Biochemist: What surface does the binder cover on this Streptomyces protein, which contains a group II intron maturase-specific domain?

The target sequence is MVHLDEGFDFLGFNIRKYSGKTLIKPSKEAVKRITETVREMTRSLCQAPTTEVIRHLNPAIKGWSTYYRGAVSSEIFASLDHYMWKRMWRWAVRRHPRKSKQWILDKYWGKYLYPARKDSWVFGDKETGKYLCKFAWTRITRHIPVKGTVVQG

The starting binder is MLSDEEFKEVVLELSKEKAEVAIQIYDELVENEKDPKTLLLYSQLFMYIVKALKYIAKYLDNPSEELYEKAREYNKMVNEQVEKILEHLKEKAQ

Structural biologist: Its three helices cover a hydrophobic stretch of strands and loops, plus neighbouring helices. All structures and binding effects here are computed, not measured.

Biochemist: What does the mutation V82M do?

Structural biologist: It is expected to help greatly and becomes the current lead. In the binder's third helix, valine only grazes target Arg33, whereas methionine reaches target Gly12 and Tyr67. The longer, flexible side chain probably fills space that valine leaves empty.

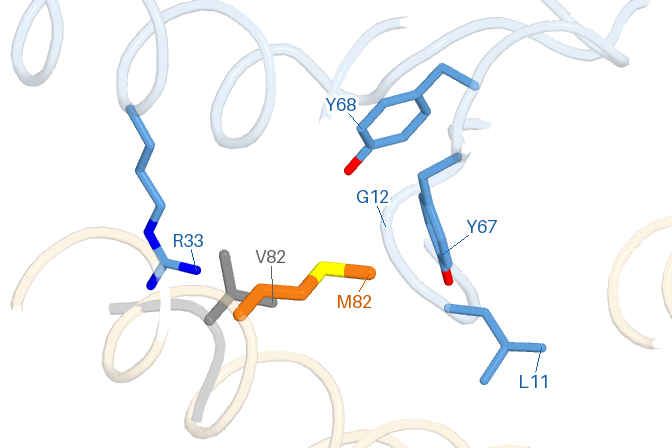
V82M, old side chain gray and new orange, with target residues including Gly12, Arg33 and Tyr67 in blue. In every panel, a dashed line is a polar contact in that particular model; the text goes by what most predictions agree on, which may be fewer bonds.

Biochemist: And E20P/A93R?

Structural biologist: That candidate is expected to hurt badly. Binder Glu20's salt bridge to target Arg69 disappears, position 93 leaves target Met41, Leu45 and His56, and the pose shifts. Proline may disturb the first helix, or arginine may not fit alanine's niche.

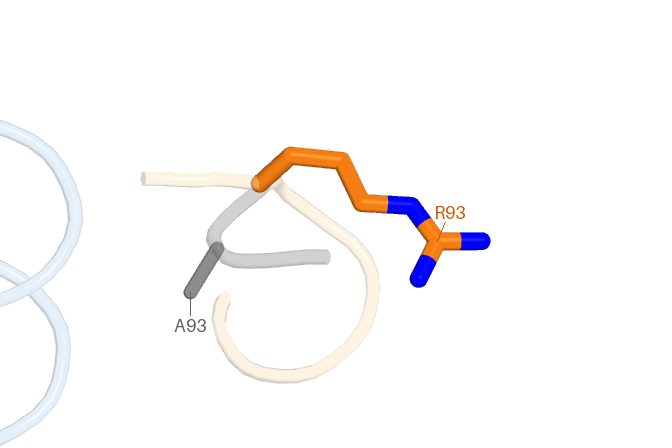
A93R, with the old binder laid onto the new pose and no target residue near enough to draw.

Biochemist: How about V21D/Q94E?

Structural biologist: Little change is expected, so the current lead stays. Aspartate gives up valine's contacts with target Thr66 and Tyr67, but binder Ile25 picks up Tyr67, perhaps compensating. The binder's last residue only brushes target Ser44 either way.

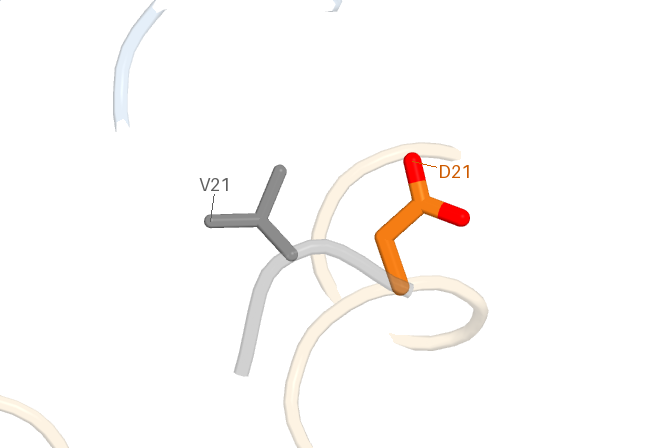
V21D, with the old binder laid onto the new pose and no target residue within drawing range.

Biochemist: What about E13K/I56M?

Structural biologist: The pair is expected to help and is carried forward. Binder position 13 trades target Pro145 for a faint touch on target Ile24, while methionine, like isoleucine, rests against target Phe10. These contacts don't explain the gain.

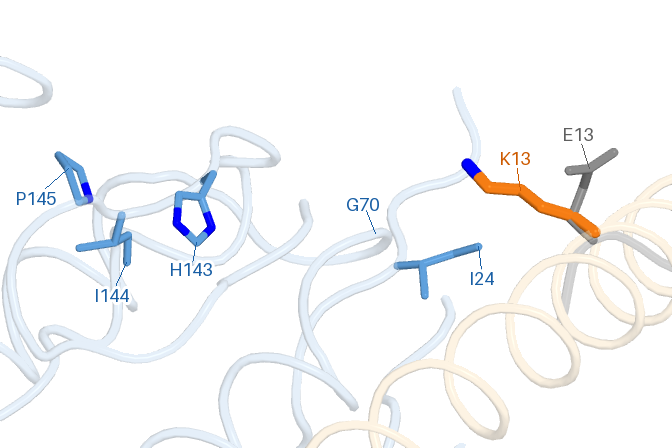
E13K beside target Ile24 and Pro145.

Biochemist: And L53I/K92E?

Structural biologist: It is expected to hurt considerably. In the binder's second helix, leucine meets target Phe10 and Leu11, but isoleucine keeps only Leu11. Position 92 skims target His56 before and after. Isoleucine's earlier branching may fit poorly, though the charge reversal could also matter.

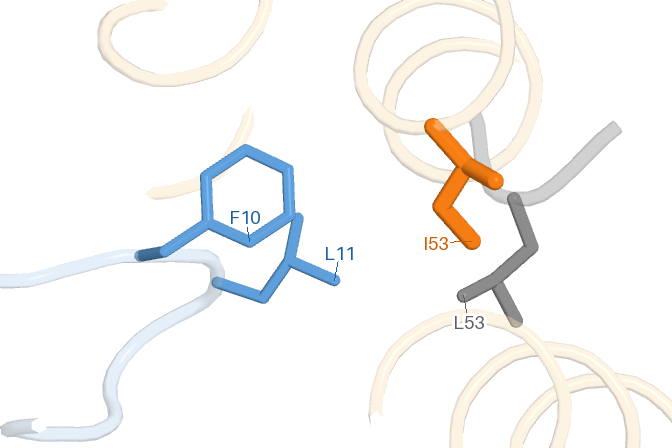
L53I with target Phe10 and Leu11.

Biochemist: How does M1Q/L86R fare?

Structural biologist: This is expected to hurt a great deal. The binder's first residue stays peripheral. Arg86 forms a salt bridge with target Glu40 but abandons leucine's packing against target Arg33 and Thr37, which is plausibly worth more.

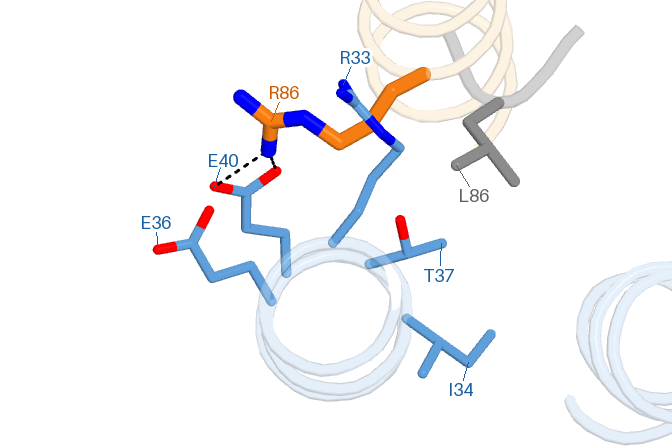
L86R among target Arg33, Thr37 and Glu40.

Biochemist: What happens with N75E?

Structural biologist: Alone, it is expected to hurt severely. Glutamate keeps asparagine's contact with target Phe10 and its hydrogen bond to the target's Leu11 backbone, yet the pose moves. A negative charge may be unwelcome beside those hydrophobic residues and target Asp9.

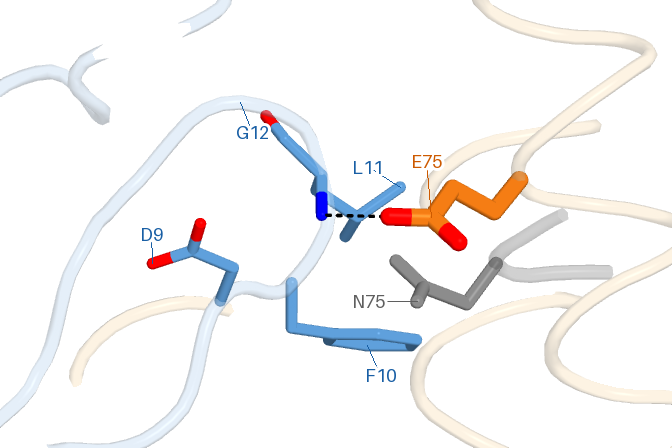
N75E alongside target Asp9, Phe10 and Leu11.

Biochemist: And Q24S/K90L?

Structural biologist: It is expected to make no real difference and isn't kept. Serine loses target Thr66 but still hydrogen-bonds to target Arg69. Leucine loses target Thr37 and the salt bridge to target Glu40, while still touching Glu40 and Met41. That bridge appears dispensable.

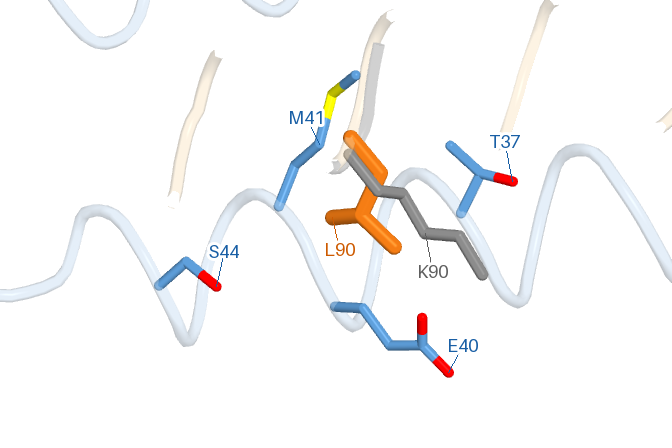
L90 replacing lysine in K90L, near target Thr37, Glu40 and Met41.

Biochemist: What of L2I/A93D?

Structural biologist: The pair is expected to hurt heavily, and the binder can't be placed reliably, so its new contacts are unknown. In the current lead, Leu2 meets target Ile15 and Thr22, and Ala93 nestles against target Met41, Leu45 and His56. Burying aspartate there could be costly, though L2I may contribute.

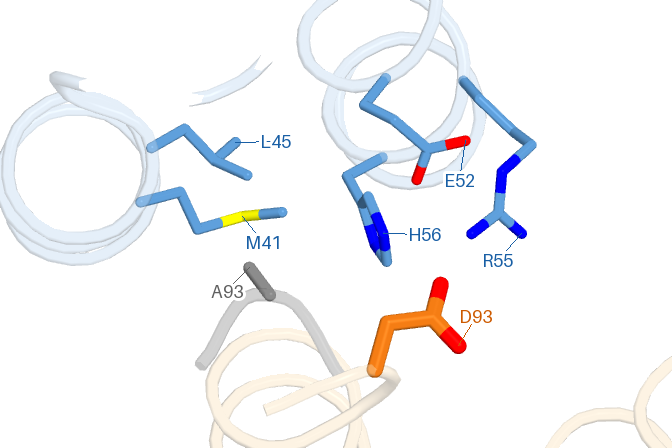
A93D laid onto the earlier design's pose, with target Met41, Leu45 and His56.

Biochemist: And K18A/M56A?

Structural biologist: This candidate is expected to help and becomes the current lead. Position 18 gives up target Phe13 and Tyr67, including a hydrogen bond to the latter's backbone, and position 56 nearly loses target Phe10. Meanwhile, binder Phe7 gains Phe10 and binder Glu28 hydrogen-bonds to target Thr66. Smaller side chains may let the helices settle better, but neither mutation can be credited alone.

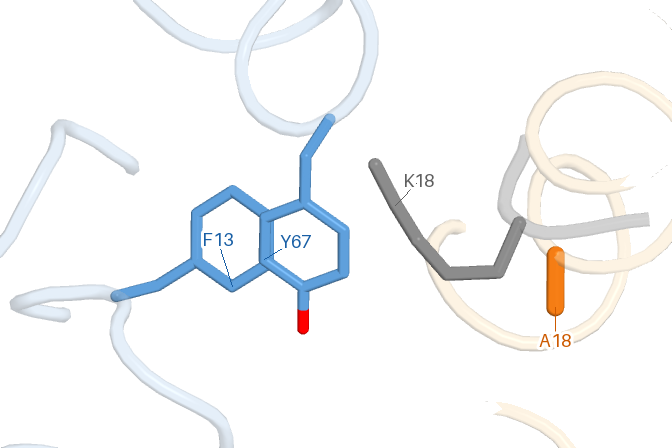
K18A near target Phe13 and Tyr67.

Biochemist: What does V10A/E20V do?

Structural biologist: It is expected to hurt sharply. Alanine retains target Ile15 but no longer reaches target Ile24, and valine at 20 cannot form the salt bridge to target Arg69. Either loss could loosen the first helix.

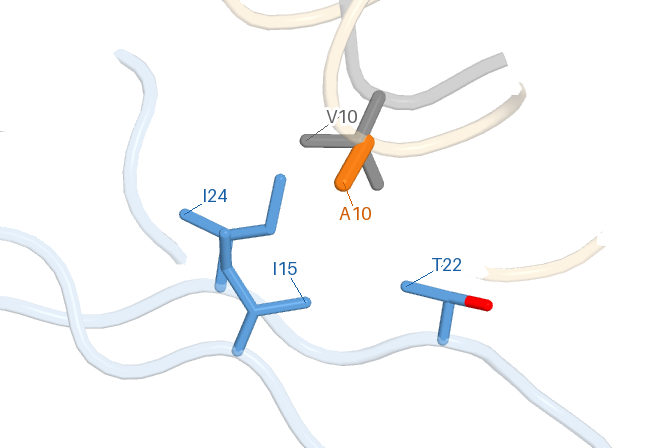
V10A with target Ile15, Thr22 and Ile24.

Biochemist: And F7Y/E20D?

Structural biologist: These are expected to hurt. Tyrosine keeps target Phe8 but loses target Phe10, perhaps because its hydroxyl suits that greasy spot poorly. Aspartate preserves the charge at 20 but seems too short to bridge to target Arg69.

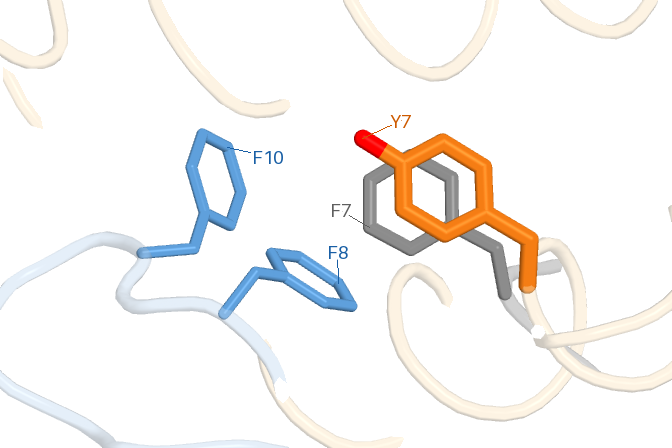
F7Y beside target Phe8 and Phe10.

Biochemist: How about E28Q/L86V?

Structural biologist: That pair is expected to hurt. Glutamine preserves the hydrogen bond to target Thr66. Valine retains target Arg33 and Thr37 but falls short of Ile34, making the smaller side chain the likelier cause.

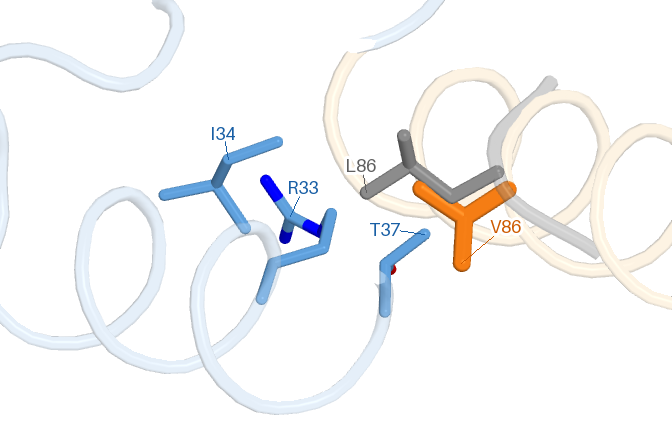
L86V with target Arg33, Ile34 and Thr37.

Biochemist: And F7Y/A52V?

Structural biologist: It is expected to hurt substantially. Tyrosine again loses target Phe10. Valine presses against target Phe10 and Leu11, which alanine merely grazes, so the added contact may amount to crowding.

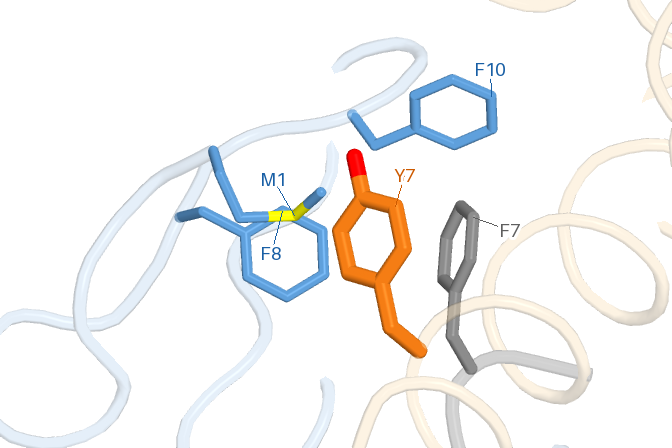
F7Y near target Met1, Phe8 and Phe10.

Biochemist: What does E28M do?

Structural biologist: It is expected to leave binding much the same, so the current lead stands. Methionine exchanges the hydrogen bond to target Thr66 for contact with target Lys62, suggesting a tolerant position.

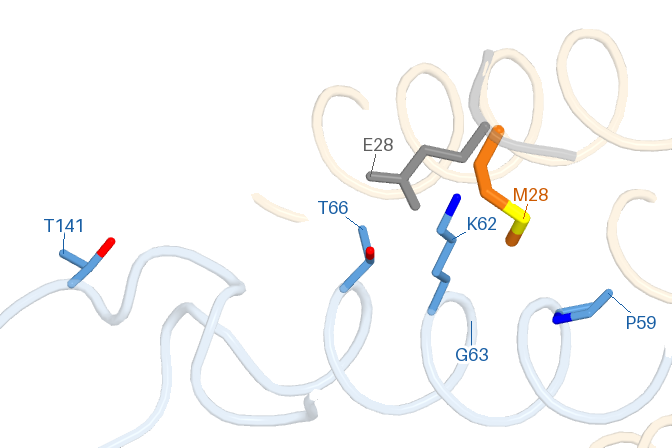
E28M near target Lys62 and Thr66.

Biochemist: And K13F/E20Y?

Structural biologist: The combination is expected to hurt. Phenylalanine keeps target Ile24 and adds Gly70. Tyrosine lies against target Arg69 without glutamate's salt bridge. Binder Glu17 now pairs with that arginine, apparently without making up the difference.

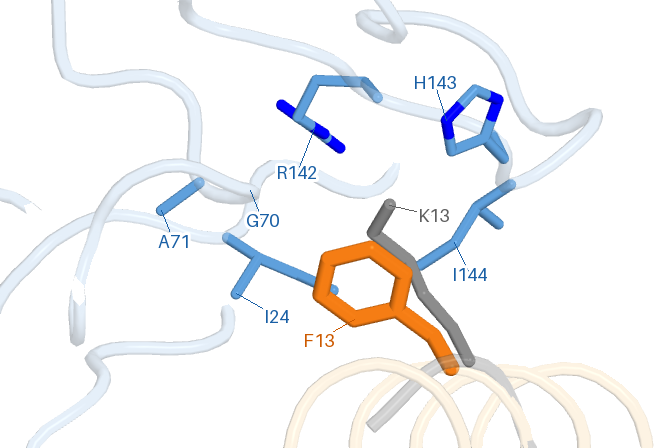
K13F with target Ile24 and Gly70.

Biochemist: Which design is best overall?

Structural biologist: The one carrying E13K/K18A/I56A/V82M relative to the start. It is expected to bind far better, and its predicted interface is confident.

Its sequence is MLSDEEFKEVVLKLSKEAAEVAIQIYDELVENEKDPKTLLLYSQLFMYIVKALKYAAKYLDNPSEELYEKAREYNKMVNEQMEKILEHLKEKAQ

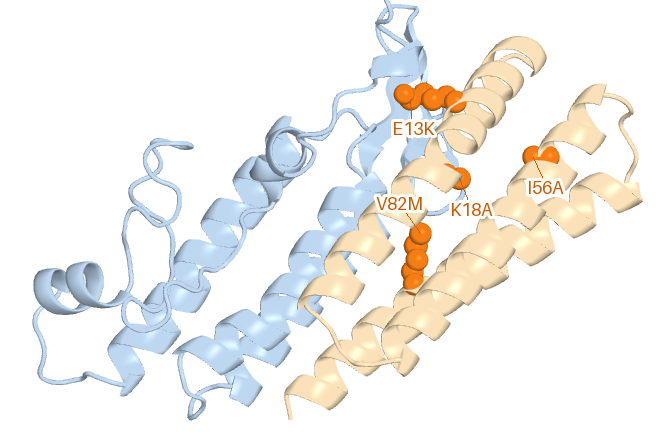
The final complex, target pale blue and binder pale orange, with side chains that differ from the start as orange spheres.

Biochemist: What does this target want from a binder?

Structural biologist: The predictions favor well-fitted hydrophobic side chains: Phe7, Val10 and Leu53 against the target's strands and adjoining loop, Met82 reaching target Gly12 and Tyr67, Leu86 against target Arg33, Ile34 and Thr37, and little Ala93 beside target Met41, Leu45 and His56. They also favor neutral Asn75 at the target's Leu11 backbone and Glu20 paired with target Arg69. Alanine suffices at binder positions 18 and 56, while 21, 24, 28 and 90 look tolerant.

They argue against glutamate at 75, charge at 86 or 93, tyrosine at 7, extra bulk at 52, and shortening 10 or 86. Only the lessons for 28, 75 and 82 rest on single mutations; the others come from pairs and are less certain.